# Mutating a minibinder along the strands of a DUF3237 protein

A phenylalanine sits among the aliphatic side chains of a β-sheet in our target, a DUF3237 family protein from Phenylobacterium. It offers a partner both a hydrophobic ring and a backbone available for strand pairing. Our binder is an 82-residue minibinder. All structures and binding outcomes here are computed, and none comes from an assay.

Target sequence: MDNLTTEFAFEALVSIDVATKIGDTALGKRRFIGITGGTFKGPRIEGEVIPGGADWQTVRADGVTVIDAIYALKTTDGAVIAVRNLGLVSPRRMAAAMSAPAPPSTRPRGRTTG

Starting binder: LKLKDPKFLKGKNGFAISRKDPKNPDKPTIRVYFSLPASDEEFAKLLAKLQAEADEYNANNPDKLIVMSAPFEVDDDYDDDD

Folding the sequences together gives this model.
């Protein structure tokens, strides 16, 4: 076996709506980005992105955006695949690493004041 | 006739690179490349590396993000077709 770490599976082109802001909540600043459709294709699988999923995002007090996208794909043969993408998006380090102290709802990943 | 069989995804964790498509600001599209690790050991290495480096990478590359995929879920009956 060679030293490859990953094998390409497929690429999705995911159509999205403008974000819907919920605003400041106990979890942080919340919004969601609706998923309206799209396509996907790879060497072994292809089809469409099923509308109706969403990326639910939380911006923590330290400025980090938490991505939690849940959606489904439908293959050309009608099989359905559930997908959940999880990620963190920090603001640019030079500016955002000095964000305000954490509110009580989350523990920041970066440093805190004091 | 080609049958696109999703069995190779079932129960696998993955990694994804997510990008905004810059050509259509009124109709935004995200490109997401999905890759599968070659083994559980490779997944653990990549996860540890990404946790250590992903903040730095994503902070410096807001248009091209590394995210994880939880295990893909596929209908249990799909394993019985072929």

At the start, binder strand 2 pairs with the target between A9 and I16, and strand 3 pairs between target A82 and L86. Binder L9, F34 and F72 gather around that phenylalanine, target F10. Each variant is made from, and compared with, the best binder so far, called the reference. Mutations are always in the binder.

## L36->K/V74->T

With these two loop mutations, predicted affinity is about unchanged. Binder L36 rests against target A9 and bonds to the E7 backbone. Lysine instead bonds to the T5 backbone and forms a salt bridge with E7, but approaches target R44, whose like charge may offset the gain. Binder T74 keeps valine's contact with target I81. The pose shifts, sliding strand 2 two residues along the target. The reference stays.

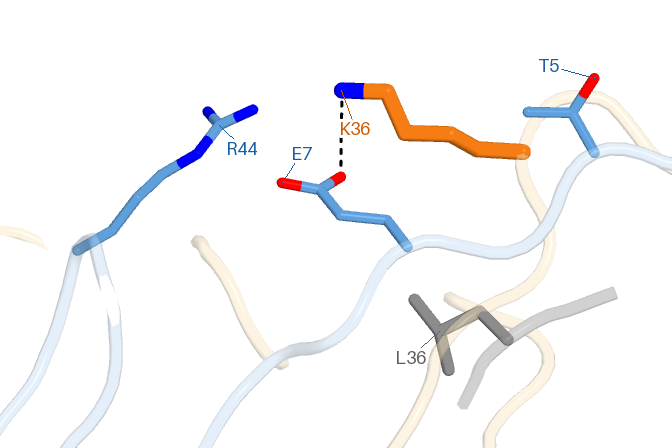
L36->K beside target T5, E7 and R44, with the old binder laid onto the new pose (old side chain gray, new orange, target residues blue). Each close-up shows one of several predicted models, with close polar atoms joined by dashes; the description keeps to bonds found in a majority of the models.

## A38->T/S69->D

This variant ranks far lower. In the reference, binder loop residue A38 bonds to the backbone of target T5, and S69 on strand 3 grazes target V83, R84 and N85. The variant has no reliable pose, so crowding by threonine or burial of aspartate's charge remain guesses.

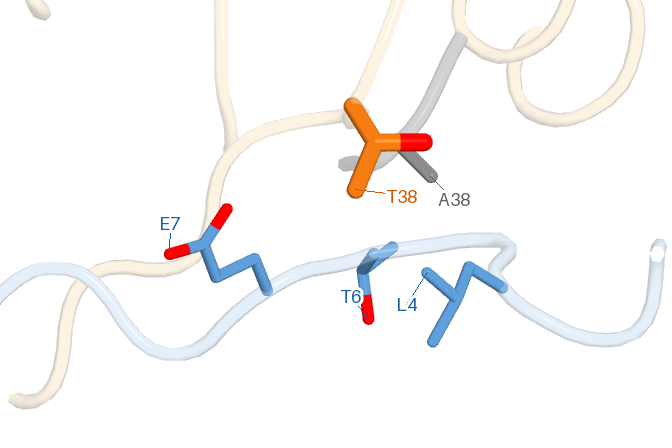
A38->T with target L4, T6 and E7.

## L36->Q/N58->D/V74->T

Together these are expected to reduce affinity. Binder N58, in helix 1, hydrogen-bonds to the backbone of target L88, and aspartate cannot donate such a bond as an amide can. V74->T was tolerated earlier, which points toward the other mutations, but the complex is too uncertain to confirm this.

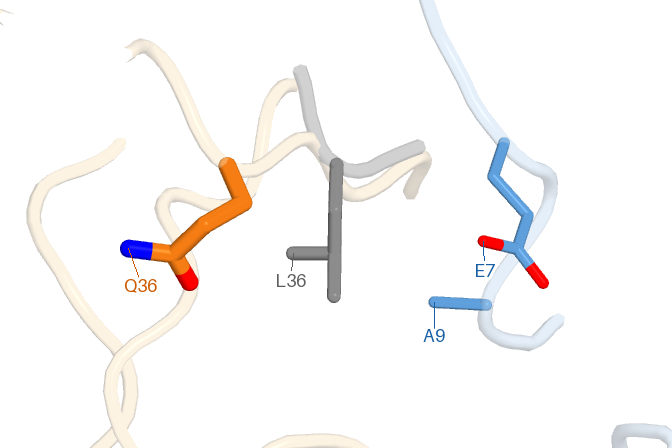
L36->Q, laid onto the earlier pose, with target E7 and A9.

## K2->E/F8->L/F72->W

Predicted affinity is much lower. Binder K2 has no lasting contact, loop residue F8 lies against target R44 and I45, and F72 on strand 3 fits against target F10, I81 and V83. Tryptophan may be too large for that patch, although no dependable pose emerges to show it.

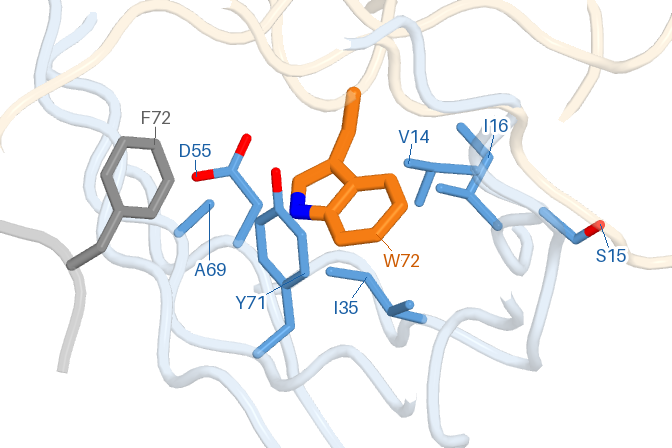
F72->W, laid onto the earlier pose, with target residues including V14, I16, D55 and Y71.

## S18->R/F34->R

This pair is predicted to improve binding and becomes the reference. Binder S18, on strand 1, has no steady partner, whereas the longer arginine forms a salt bridge with target D55. On strand 2, position 34 leaves target F10, V83 and N85 for a backbone bond and salt bridge with E7, despite the nearby positive charge of target R44.

The pose also shifts: binder D26 now pairs with target I16, binder P28 pairs with target V14, and binder F15 meets target T6. A similar slide in the first variant brought no benefit, so the slide alone is unlikely to explain the gain.

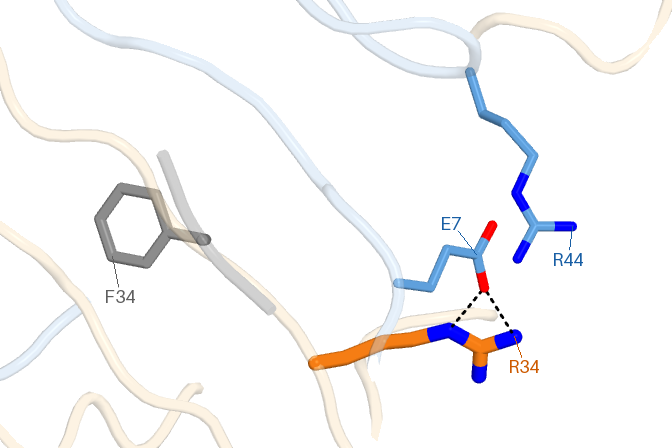
F34->R with target E7 and R44, the old binder laid onto the new pose.

## L3->V/I30->M/A59->K

The variant ranks about level, and the reference stays. Binder loop position 3 only brushes the target either way. On strand 2, M30 keeps the backbone bond to target A12 but loses isoleucine's contact with V14, while K59 in the binder's helix gains a hydrogen bond to target R92. These changes, and contacts exchanged around strand 3, may cancel out.

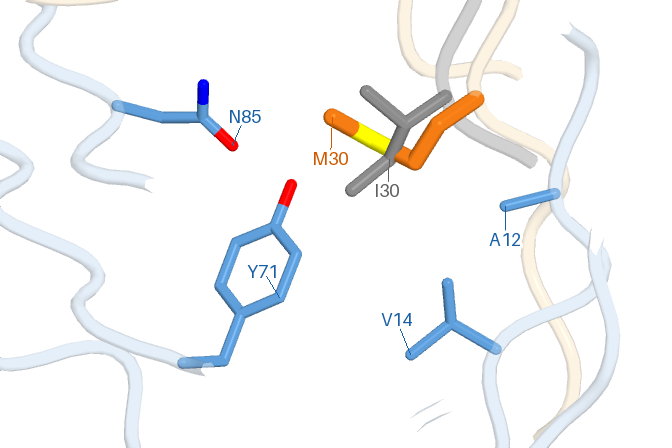
I30->M with target A12, V14, Y71 and N85.

## I30->L/M68->A

Predicted affinity decreases. Leucine loses the contact with target V14, but so did methionine without evident cost, which makes position 68 the likelier cause. Binder M68 lies across target N85, L86 and G87. Alanine bonds to the L86 backbone but cannot cover that surface, and binder S69 and P71 lose their strand pairing.

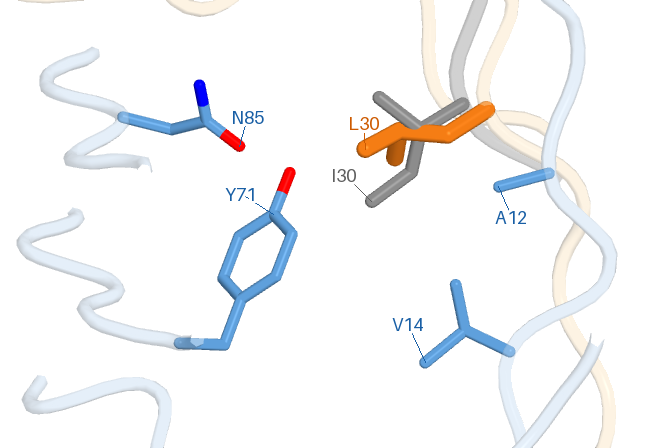
I30->L with target A12, V14, Y71 and N85.

## L46->Y/A70->L

These larger side chains are predicted to impair binding. Binder helix position 46 keeps its contact with target L4 and adds T6, while L70 on strand 3 settles against target V83 and N85. However, binder P71, F72 and V74 lose their respective contacts with target R84, V83 and I81. Added bulk may gain local packing by displacing the rest of a strand.

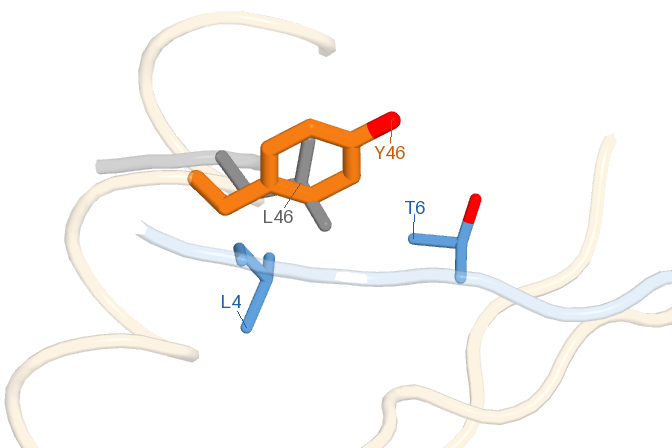
L46->Y with target L4 and T6.

## F8->Y/K27->M

Predicted affinity holds about steady, so neither mutation is kept. Binder Y8 stays against target R44 and I45 but loses A9. On strand 2, K27 only skims target V14 and S15, whereas methionine leans on L13. The exchange appears roughly even.

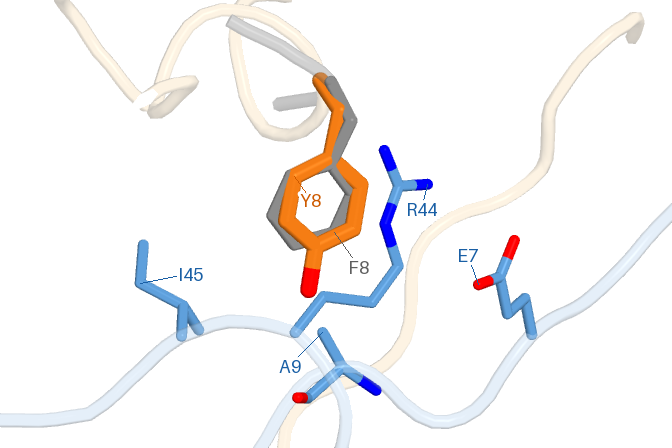
Binder F8->Y with target E7, A9, R44 and I45.

## F15->D/P28->A/L36->Q

Predicted affinity decreases sharply. In the reference, binder F15 on strand 1 covers target T6, P28 touches target I16, and L36 bonds to the backbone of target T5. Each mutation removes hydrophobic surface, a plausible cost, but without a trustworthy pose we cannot tell which contacts fail.

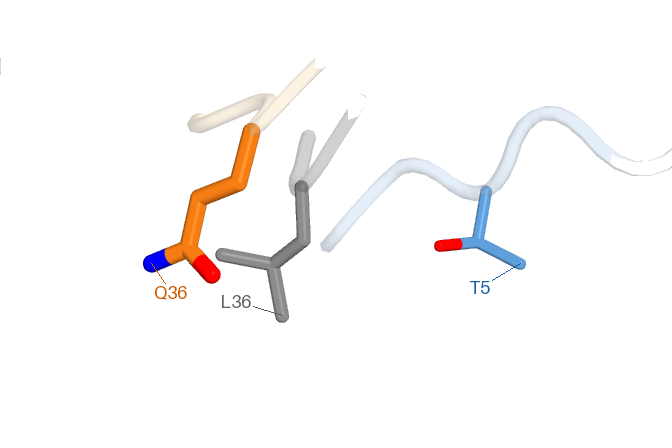
L36->Q with target T5.

## K4->Y/R31->Q/L46->I

This combination ranks lower. Binder loop residue K4 bonds to the backbone of target R44 and touches T76 and D77. Tyrosine instead lies along target R44, I45 and E46, hydrogen-bonding to E46. On strand 2, Q31 replaces arginine's salt bridge to target E11 with a hydrogen bond and loses target F8, while binder I46 loses target L4. These losses may outweigh what tyrosine adds.

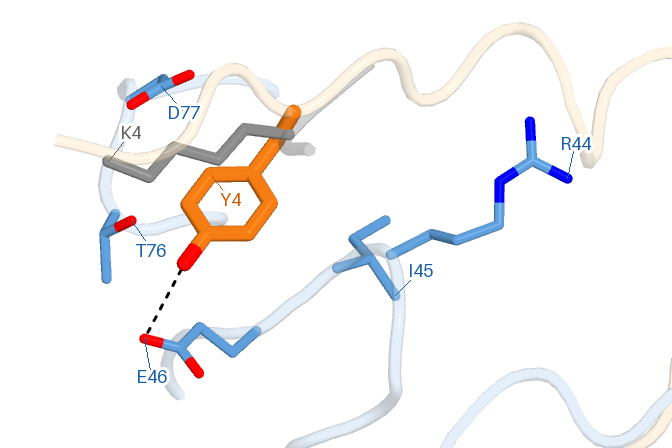
K4->Y with target R44, I45, E46, T76 and D77.

## K4->L/K27->I

Replacing both lysines is expected to reduce affinity greatly. The variant cannot be placed with confidence, so the fate of binder K4's contacts with target R44, T76 and D77 is unknown. Both variants that replace K4 rank lower, suggesting that it matters, though isoleucine at the lightly engaged position 27 could contribute.

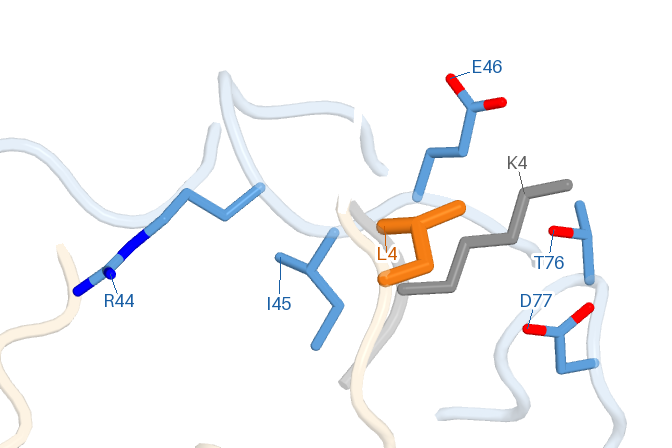
K4->L, laid onto the earlier pose, with target R44, I45, E46, T76 and D77.

## K2->Q/R34->M

There is little change in predicted affinity, and the reference stays. Binder Q2 only grazes target P43 and R44. M34 gives up the salt bridge with target E7, avoids R44, and returns to target A9 and F10. That bridge therefore looks replaceable, hinting that binder R18 contributes to the earlier gain.

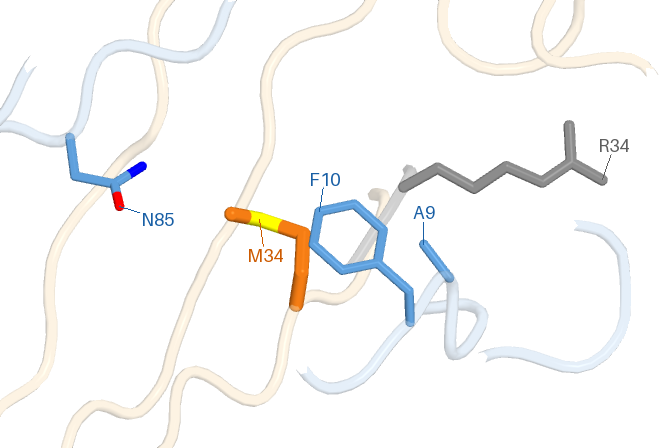
R34->M with target A9, F10 and N85, the old binder laid onto the new pose.

## E42->D/P71->D

Predicted affinity is higher, and both mutations are carried forward. Binder helix position 42 loses a marginal contact with target L4. On strand 3, D71 keeps the backbone bond to target R84 without proline's packing, and no salt bridge is seen. Nearby, binder S69 gains hydrogen bonds to target N85 and L86. Removing proline's ring may let the strand settle, though neither mutation is tested alone.

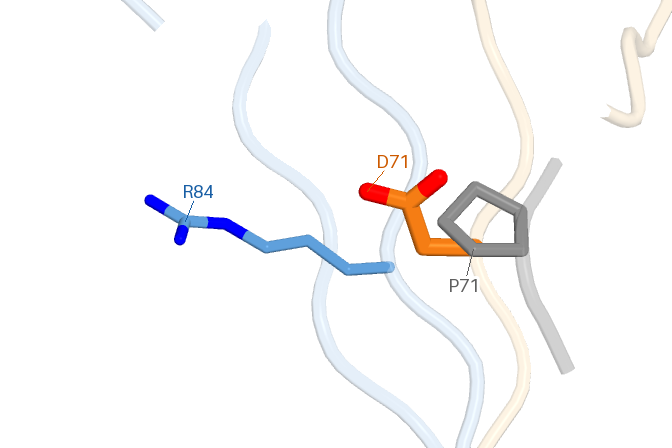
P71->D with target R84.

## D26->T/P28->V/I30->V

These mutations are expected to enhance affinity, giving a new reference. Binder loop position 26 and strand positions 28 and 30 keep their backbone bonds to target I16, V14 and A12, respectively. V28 retains proline's packing against target V14 and I16, but V30 loses its V14 contact, and binder R34 loses its salt bridge. The contacts do not explain the gain. One possibility is that β-branched threonine and valine favor the extended backbone that pairing requires.

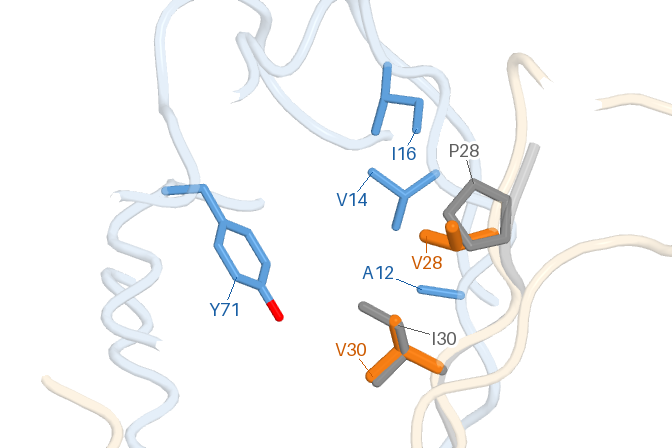
P28->V and I30->V with target A12, V14, I16 and Y71.

## K27->L/V28->Y

The variant ranks about the same and is not adopted. Binder position 27 moves from target L13 to S15. Y28 keeps the backbone pairing and the contact with target I16, but trades packing against V14 for a hydrogen bond to target D55. Binder R34 regains its bridge to target E7, with no net benefit.

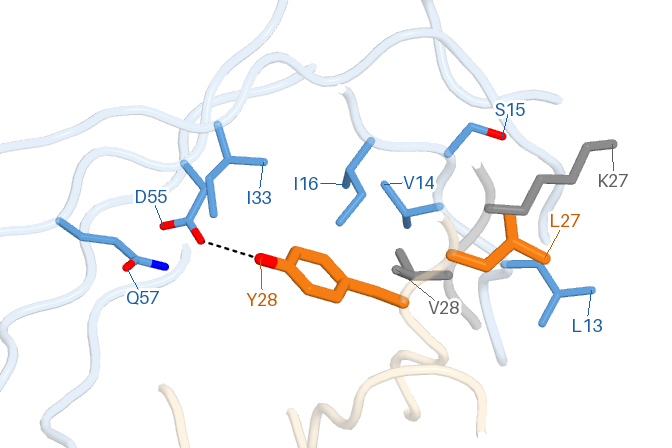
K27->L and V28->Y with target residues including L13, V14, S15, I16 and D55.

## F15->N/N58->E/M68->N

This set is predicted to impair binding severely. Binder N58 is only just within reach of target R92, whereas F15 covers target T6 and M68 covers target N85 to G87. No reliable pose is found, but small polar asparagines are probably poor substitutes for these hydrophobic side chains, consistent with earlier losses involving both positions.

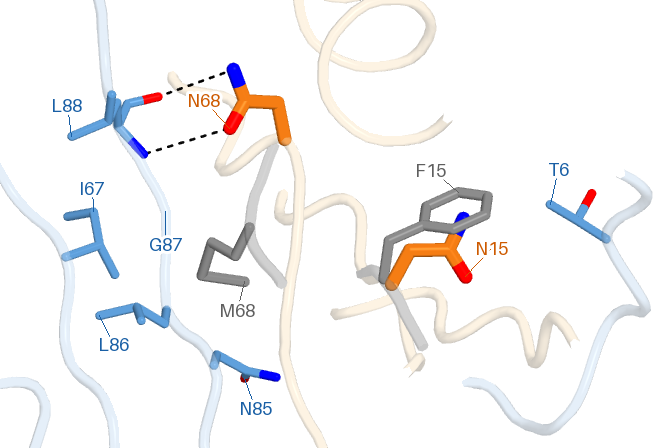
F15->N and M68->N with target T6, I67, N85, L86, G87 and L88.

## The final design

The best design combines S18->R/F34->R, E42->D/P71->D and D26->T/P28->V/I30->V. It ranks far higher than the start, and its interface is predicted with confidence.

Final sequence: LKLKDPKFLKGKNGFAIRRKDPKNPTKVTVRVYRSLPASDEDFAKLLAKLQAEADEYNANNPDKLIVMSADFEVDDDYDDDD

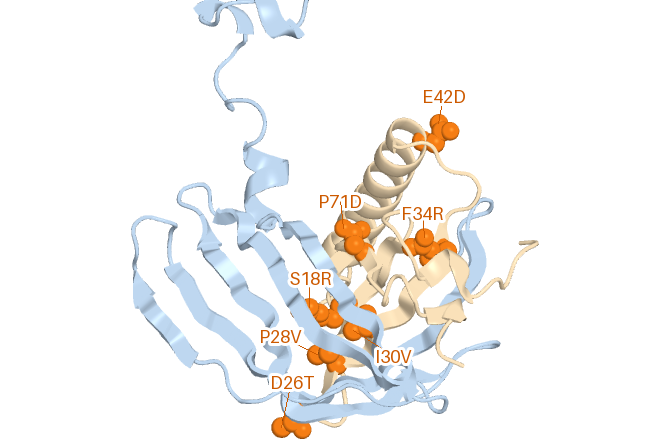
The final complex, with the target pale blue, the binder pale orange and side chains that differ from the start as orange spheres.

## What this target wants from a binder

The predictions favor backbone pairing on two fronts: binder residues 26 to 36 along target T5 to I16, and binder residues 69 to 73 along target A82 to L86. They favor β-branched residues at binder positions 26, 28 and 30 and aspartate over proline at 71, although these changes arrive in groups.

Hydrophobic side chains support the pairing. Binder L9, V32 and F72 surround target F10, binder F15 covers target T6, and binder M68 covers target N85 to G87. The favored design also has arginines at 18 and 31, facing target D55 and E11, while position 34 appears to accept arginine or methionine.

The predictions argue against small or polar residues at binder positions 15 and 68, extra bulk at 70 and 72, and replacing K4 or L46. Aspartate at 69 and glutamine at 36 also warrant caution. Every variant carries several mutations, so each of these preferences remains an inference.